The target is dihydrofolate reductase from Bacilli: MISFIWAMDEKGVMGKENGLPWRLPADLKFFKETTMGHPIVMGRRTYESIGKPLPGRENIIITRDQNYEAAGCTVVHSVEELVERAKREEELFITGGAEIFKQMLPYADRLYVTLICHSFEGDTFFPDGIEWGEWQLISEKQGERNEKNPYEYYFRIYDRK

The starting binder is a 63-residue minibinder: QELPFTVEEVEEIAEDLNFSELKEFMKKVKEEIEKLPEEEREKYEKEIEEIFFDQLFYLAARQ

The predicted pose of the binder on its target:
């Protein structure tokens, strides 16, 4: 099963200047708890930004570079390889970025979206292409608003109809 | 010798930092851990590394 996991604001903003336009530690906690023990997929650029594999999860790097190697990671070279791999997994998480989301969207079975009810300035957006009428909301939990999490936000899970 | 921070304090601070701030904070925390006796370092290094790389990844996935 192939799942997407991301956070965005009301306009689809995901990022600003190689970071986040918000501080929302509850979303980081949700991301970590949701993906723990499952394979996570990232692009080469994302992996190189962190430099080491995340603990407790198989780290899969997708890149067209046939010679790319990363110690402690699995490297795949195509969307087709990811789709085949996902057949052997209970749940495989696509974690971004935007280009990887765009390429994998036709194959996604489940969407984990943290919707932040605010409009931020940003330079990175979740890609167009989700036909929301094809998706069934199966869970929605409102996050706790507090000093560290100063926004109204929701953890939504959708299944493809 | 004691650390000037708890693991929980490190996690709380890291949650508020951007990429470059987080990398600088990681360096400072590592320097403090290195002042501990060698037999005590590994425990703190593992927990601290997990916190930092989860936060780095979370920030990086939005590029």
């Amino acid at each position: 099963m192939i799942s997407f996991i991301w956070a965005m604001d009301e306009k689809g903003v995901m990022g600003k200047e190689n970071g986040l336009p918000w501080r929302l530690p509850a979303d980081l906690k949700f991301f970590k708890e949701t993906t723990m023990g499952h394979p996570i997929v990232m692009g080469r650029r994302t992996y190189e930004s962190i430099g080491k594999p995340l603990p407790g999860r198989e780290n899969i790097i997708i890149t067209r570079d046939q010679n790319y190697e990363a110690a402690g990671c699995t490297v795949v070279h195509s969307v087709e390889e990811l789709v085949e791999r996902a057949k052997r997994e209970e749940e495989l998480f696509i974690t971004g970025g935007a280009e990887i989301f765009k390429q994998m969207l036709p194959y996604a079975d489940r969407l984990y979206v943290t919707l932040i009810c605010h409009s931020f300035e940003g330079d990175t957006f979740f890609p167009d292409g989700i036909e929301w009428g094809e998706w069934q909301l199966i869970s929605e939990k409102q996050g706790e608003r507090n000093e560290k999490n100063p926004y109204e936000y929701y953890f939504r899970i959708y299944d493809r109809k | 010798q004691e650390l000037p921070f708890t693991v929980e304090e490190v996690e709380e601070i890291a949650e508020d930092l951007n990429f470059s701030e987080l990398k600088e904070f990681m360096k400072k925390v590592k320097e403090e851990i290195e002042k501990l006796p060698e037999e005590e370092r590994e425990k703190y290094e593992k927990e601290i590394e997990e916190i930092f790389f989860d936060q780095l990844f979370y920030l990086a996935a939005r590029q």

The site is a pocket lined by target Leu20, Leu28, Phe31, Met42, Ile50 and Leu54, with charged Asp27, Lys32 and Arg57 alongside. The binder's third helix reaches into it, while its first and second helices meet the rim. All structures and binding effects here are computed, and none has been measured. Each candidate is made from, and compared with, the best design so far, called the incumbent.

## Candidate 1: E15D/E50M/F53Q/R62N

Q: Binder Glu15, Glu50 and Phe53 rest on target Pro25, Pro55 and Lys52, respectively. Binder Arg62 touches target Trp6 and Leu20 and forms a salt bridge with Asp27. What does E15D/E50M/F53Q/R62N do?

A: It is predicted to bind better and becomes the incumbent. Asp15 keeps target Pro25, Met50 adds Met36, and Asn62 trades its predecessor's contacts for Met14. Gln53 hydrogen-bonds to the backbone of target Ile50 and Lys52, which phenylalanine's side chain cannot do. That may help, but no swap can be credited alone.

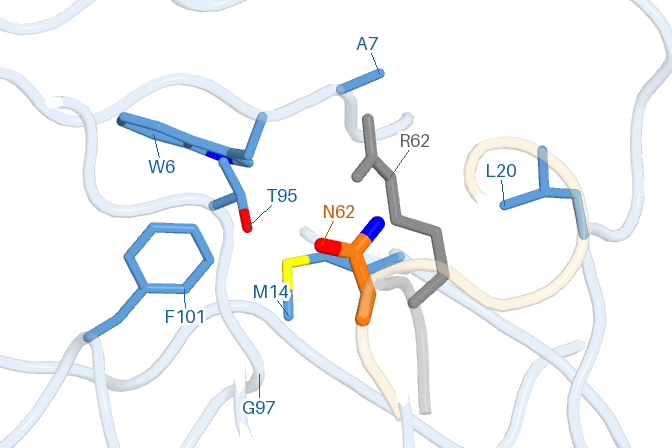
R62N near target Trp6, Met14 and Leu20, with the old side chain gray, the new one orange and target residues blue. Here and below, any dashes link polar atoms that lie close in one sampled model; the text follows the consensus of the predictions, so the two can differ.

## Candidate 2: L56I

Q: Binder Leu56, in the third helix, packs against target Ile50. How does its isomer fare in L56I?

A: It underperforms in silico and is dropped. The model cannot place this binder reliably, so there are no new contacts to interpret. Isoleucine branches closer to the backbone, which may suit the helix less.

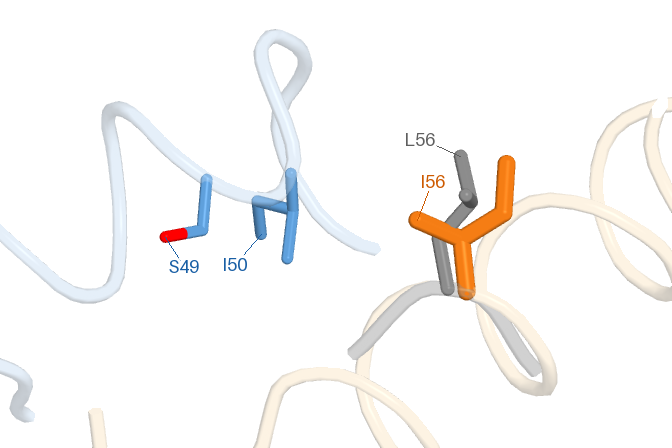
L56I beside target Ser49 and Ile50.

## Candidate 3: A60N

Q: Binder Ala60, in the tail after the third helix, grazes target Thr46 and Ser49. What comes of A60N?

A: The prediction hardly moves, so the incumbent stays. Asn60 settles against target Ser49, but binder Gln63 loses its hydrogen bond to target Asn18, perhaps an even trade.

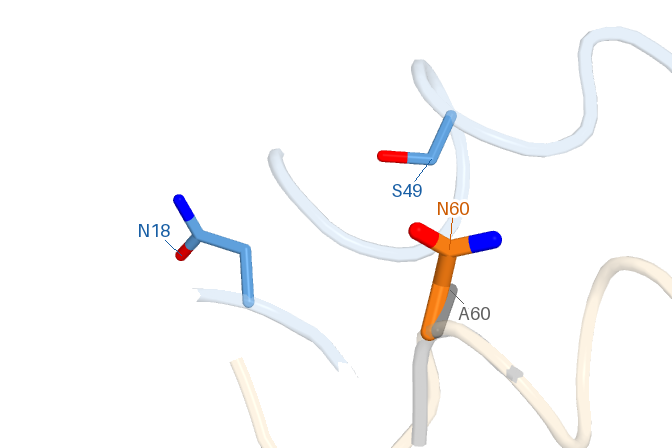
A60N with target Asn18 and Ser49.

## Candidate 4: Q63H

Q: The binder's terminal Gln63 lies against target Asn18 and hydrogen-bonds to its backbone. Does Q63H matter?

A: The two designs tie by the score, and Gln63 remains. Histidine reproduces the contacts, so either polar side chain seems to serve.

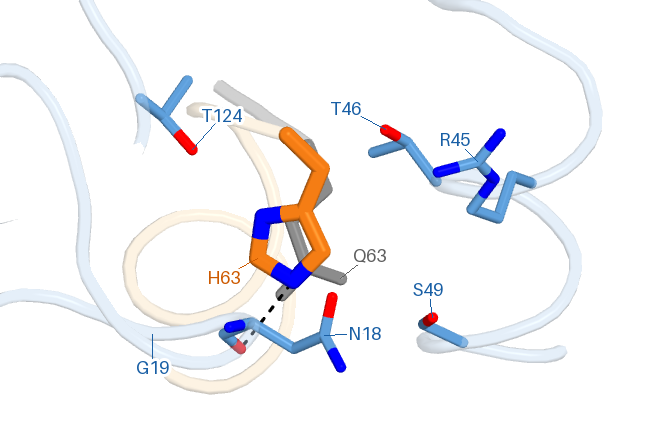
Q63H among target Asn18, Gly19, Arg45 and Thr46.

## Candidate 5: K23M/E49Q/F57L/L59I

Q: Binder Phe57 sits among target Phe31, Met42, Thr46, Leu54 and Thr95. Binder Lys23 brushes target Ser49, Glu49 brushes Lys52 and Pro55, and Leu59 brushes Asn18 through Leu20. What follows from K23M/E49Q/F57L/L59I?

A: The result is a predicted loss, and the swaps are discarded. Met23 and Gln49 stay peripheral, and Ile59 packs against target Gly19 and Leu20. Leu57 gains target Ile50 but gives up Thr46 and Thr95. Losing a flat ring there may hurt, though the swaps cannot be separated.

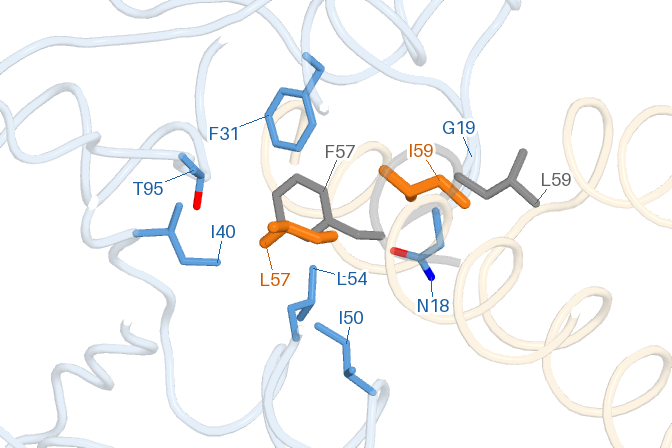
F57L and L59I with target Gly19, Phe31, Ile50 and Leu54.

## Candidate 6: A61P

Q: Binder Ala61, in the tail, has no lasting contact with the target. What is the effect of A61P?

A: This candidate is superior by the score and takes over as incumbent. Pro61 meets target Asn18, and the backbone of binder Gln63 hydrogen-bonds to that of target Ala98. Proline restricts backbone rotation, so it may hold the tail in a useful shape.

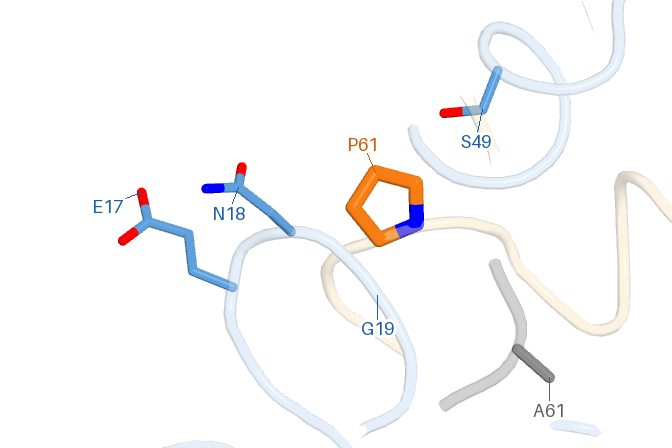
A61P near target Asn18 and Gly19, with the old binder laid onto the new pose.

## Candidate 7: P61V

Q: Binder Pro61 now leans on target Asn18. How does P61V compare?

A: By the model, it is less likely to bind, so proline stays. The Val61 backbone hydrogen-bonds to target Thr46, but the tail's link to Ala98 disappears. With alanine and valine both behind proline, backbone shape probably matters more than nonpolar bulk.

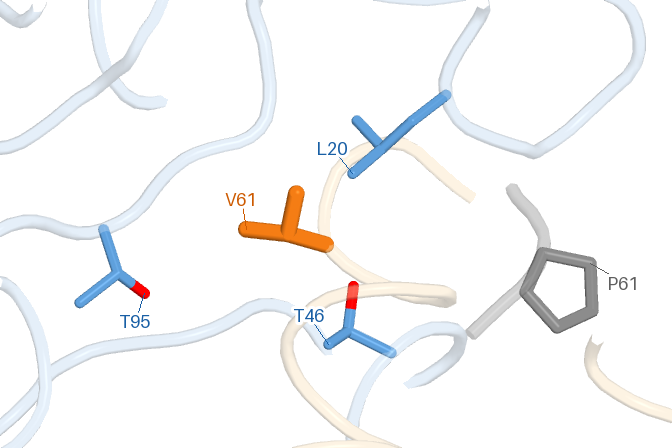
P61V near target Leu20, Thr46 and Thr95, with the old binder laid onto the new pose.

## Candidate 8: F19Y

Q: Binder Phe19, in the second helix, covers target Ser49. What does adding a hydroxyl through F19Y do?

A: Predicted binding is about level, and Phe19 is retained. Tyr19 hydrogen-bonds to the backbone of target Ser49, while the tail's bond to Ala98 goes. A hydrogen bond at the rim may gain little over one to water.

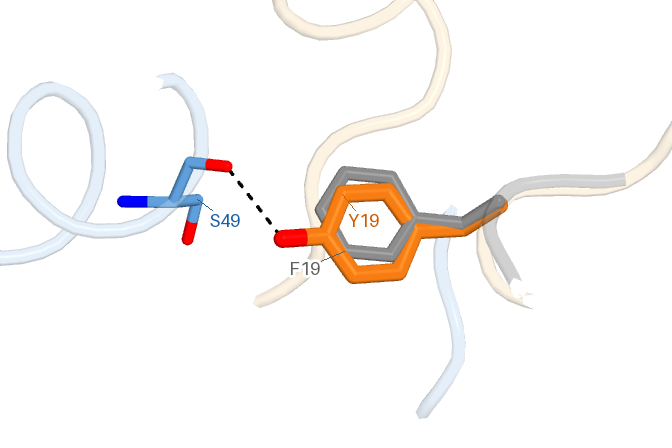
F19Y next to target Ser49.

## Candidate 9: Q55H

Q: Binder Gln55, in the third helix, lies against target Leu28. Where does Q55H lead?

A: It leads to a predicted gain, and His55 is carried forward. Its partner is still target Leu28, so the contacts do not explain the result. A flat ring may simply cover leucine better than a flexible amide.

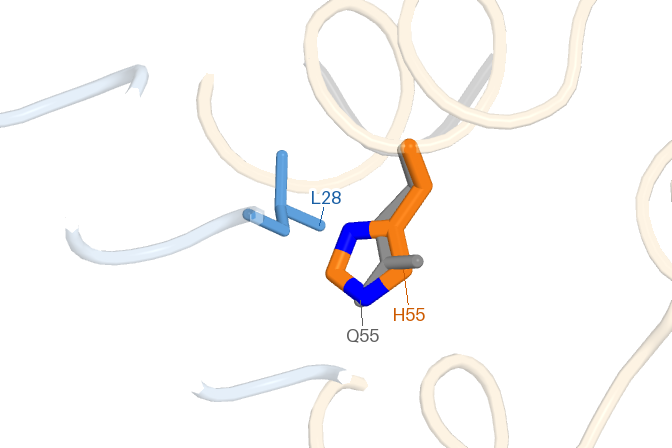
Q55H against target Leu28.

## Candidate 10: A60N

Q: With Pro61 and His55 in place, binder Ala60 skims target Gly19 and Ser49. How does A60N fare in this setting?

A: It draws level in silico and is not adopted. Asn60 hydrogen-bonds to the backbone of target Thr46, and binder Asn62 bonds to target Arg45, Thr46 and Ser49. The cost of shedding water may cancel these additions.

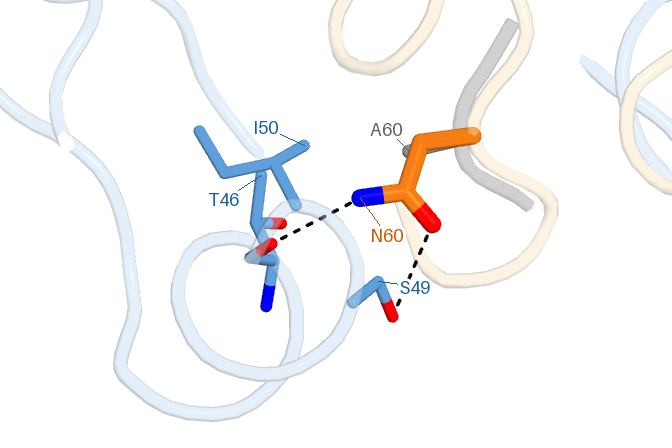
A60N with target Thr46, Ser49 and Ile50.

## Candidate 11: D15L

Q: Binder Asp15, in the first helix, touches target Pro25. What happens when D15L makes it nonpolar?

A: The candidate is predicted to bind worse, and Asp15 stays. Leu15 still touches target Pro25, but the backbone hydrogen bonds from binder Glu12 to target Lys148 and binder Leu17 to target Arg23 vanish. An acid may better suit this positively charged rim.

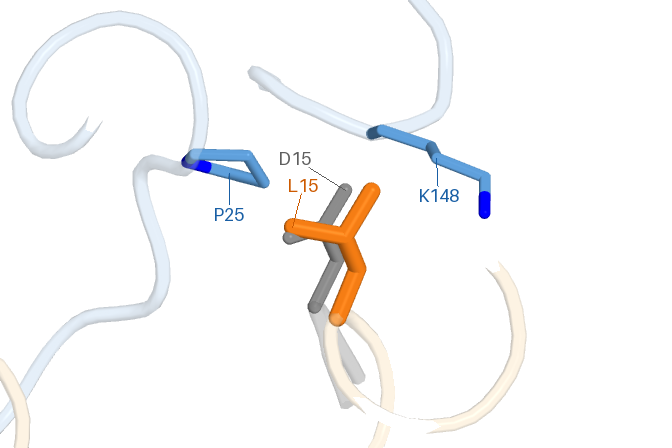
D15L near target Pro25 and Lys148.

## Candidate 12: L59W

Q: Binder Leu59, ending the third helix, only just reaches target Asn18, Gly19 and Leu20. What does the much larger side chain of L59W bring?

A: There is no clear change by the score, so leucine remains. Trp59 packs against target Leu20 and Arg23, while the tail's bond to Ala98 is lost. There seems to be room for bulk but little reward.

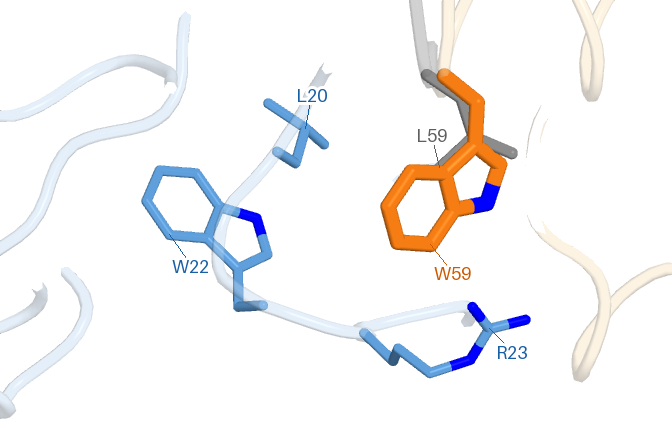
L59W beside target Leu20, Trp22 and Arg23.

## Candidate 13: L17F

Q: Binder Leu17, in the loop after the first helix, makes a backbone hydrogen bond with target Arg23. Does L17F alter the picture?

A: The model rates it about equal, and the incumbent holds. Phe17 merely grazes target Arg23, without the bond, suggesting that this link alone is not decisive.

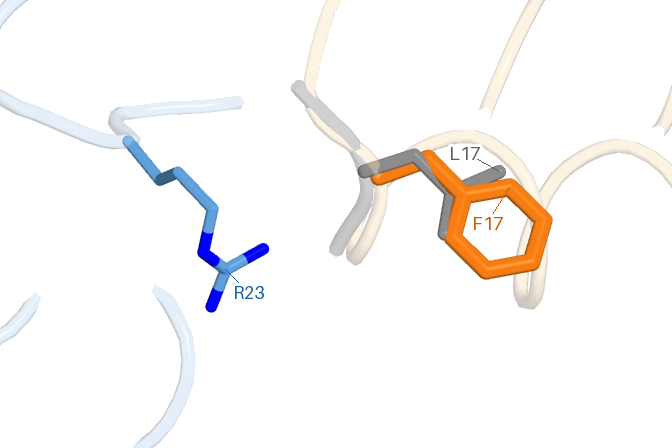
L17F near target Arg23.

## Candidate 14: E12M/K23I/Y58F/A60I

Q: Binder Tyr58 packs against target Leu20, Asp27 and Leu28 and hydrogen-bonds to Trp22 and Asp27. Binder Glu12 has a backbone bond with target Lys148, while Lys23 and Ala60 lightly touch target Ser49. What is the verdict on E12M/K23I/Y58F/A60I?

A: It is far inferior by the score and is set aside. Met12 keeps the backbone bond, Ile23 loses touch, and Ile60 presses on target Thr46 and Ser49. Phe58 loses target Leu20 and tyrosine's hydrogen bonds. A wholly nonpolar ring against target Asp27 is a plausible cause, but the other swaps may share the blame.

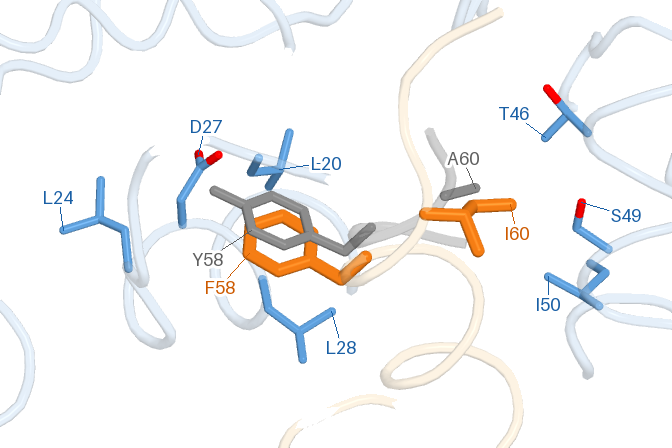
Y58F and A60I with target Leu20, Asp27, Leu28, Thr46 and Ser49.

## Candidate 15: F57H

Q: Binder Phe57 fills the pocket around target Phe31, Met42, Thr46, Leu54 and Thr95. How does a smaller, polar ring do in F57H?

A: Predicted binding is essentially unchanged, and Phe57 stays. His57 contacts target Phe31, Met42, Ile50 and Leu54, as Leu57 does in candidate 5. Those partners alone therefore cannot explain that candidate's result, and either ring shape or its other swaps may be responsible.

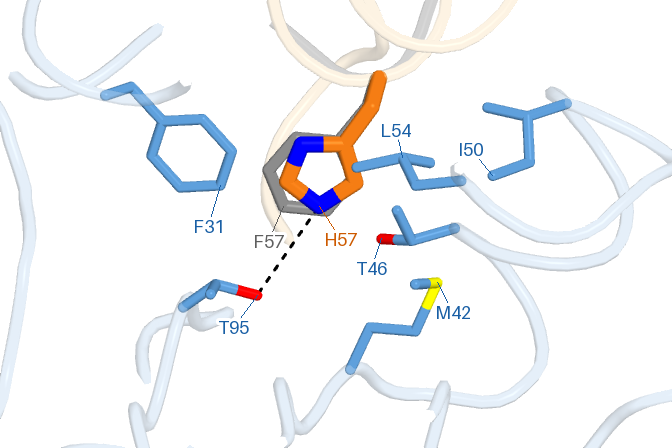
F57H among target Phe31, Met42, Ile50 and Leu54.

## Candidate 16: Y58H

Q: Binder Tyr58 combines packing on target Leu20 and Leu28 with hydrogen bonds to Trp22 and Asp27. What does Y58H do on its own?

A: It matches the incumbent in silico without replacing it. His58 preserves the packing and hydrogen-bonds to the backbone of target Leu24 instead. A ring with a polar group may be enough, without a direct bond to target Asp27.

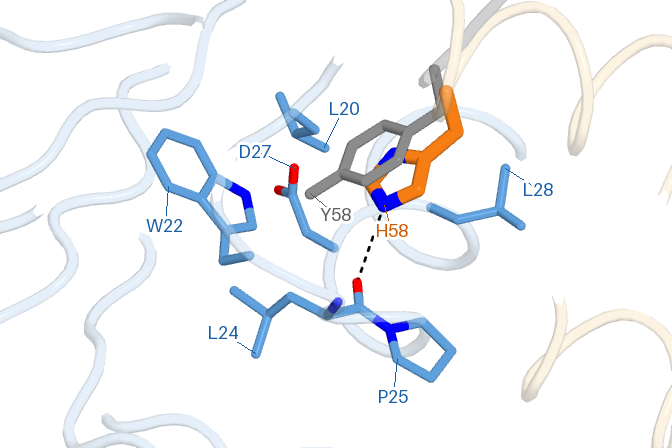
Y58H with target Leu20, Leu24, Asp27 and Leu28.

## Candidate 17: D54V

Q: Binder Asp54, in the third helix, touches target Lys32 and forms a salt bridge with target Arg57. What results when D54V removes the charge?

A: The model finds this candidate more likely to bind, making it the incumbent. Val54 nestles against target Leu28, Lys32 and Leu54, and binder Met50 regains target Met36. Covering this nonpolar patch apparently outweighs the salt bridge.

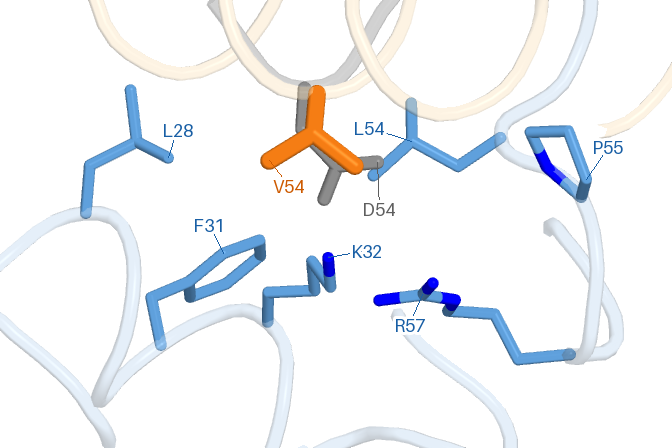
D54V among target Leu28, Lys32, Leu54 and Arg57.

## Candidate 18: A60N

Q: In the Val54 background, binder Ala60 sits loosely by target Thr46, Ser49 and Ile50. What does A60N do here?

A: Once again the prediction is flat, and alanine stays. Asn60 makes only glancing contacts, though the backbone of binder Asn62 bonds to target Thr46. Extra polar contact here seems to add little.

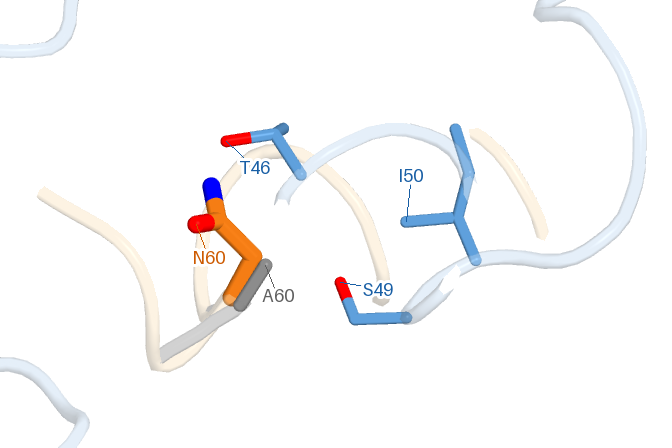
A60N beside target Thr46, Ser49 and Ile50.

## Candidate 19: E31A

Q: Binder Glu31, in the second helix, has no persistent target partner. Does E31A make a difference?

A: The score shows no real difference, and Glu31 is kept. Ala31 also stays clear of the target, which probably explains the tie.

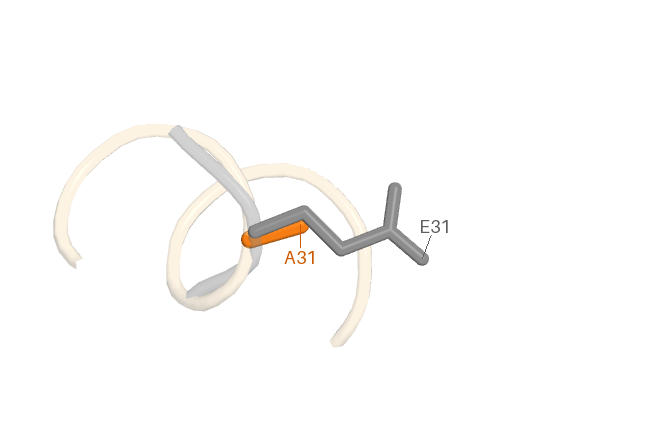
E31A, with no target residue close enough to be drawn.

## What the predictions favor

The best design is candidate 17, which carries E15D/E50M/F53Q/D54V/Q55H/A61P/R62N: QELPFTVEEVEEIADDLNFSELKEFMKKVKEEIEKLPEEEREKYEKEIEMIFQVHLFYLAPNQ

It is predicted to bind far better than the starting binder, and its interface is modelled with confidence.

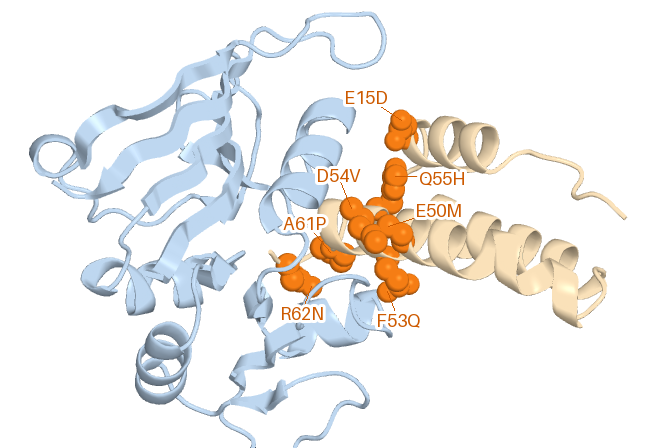
The final complex, with the target pale blue, the binder pale orange and side chains that differ from the start as orange spheres.

The binder's third helix carries the interface. The predictions favor a ring at binder position 57, in the pocket by target Phe31 and Met42, and a hydrogen-bonding ring at 58, near target Asp27. Histidine is tolerated at either. They also favor valine at 54 and histidine at 55 over target Leu28, leucine at 56 against target Ile50, and proline at 61 in the tail. Binder Met50 and Gln53 supply packing and hydrogen bonds around target Pro55, though their individual worth is untested.

The predictions argue against isoleucine at binder position 56, valine at 61 and leucine in place of the acid at 15. Leu57 and Phe58 call for caution, although each appears only alongside other swaps. Added bulk at 59 and new hydrogen bonds at 19 or 60 bring no predicted gain, so a snug fit along the third helix and a well-shaped tail appear to count for more than extra contacts at the rim.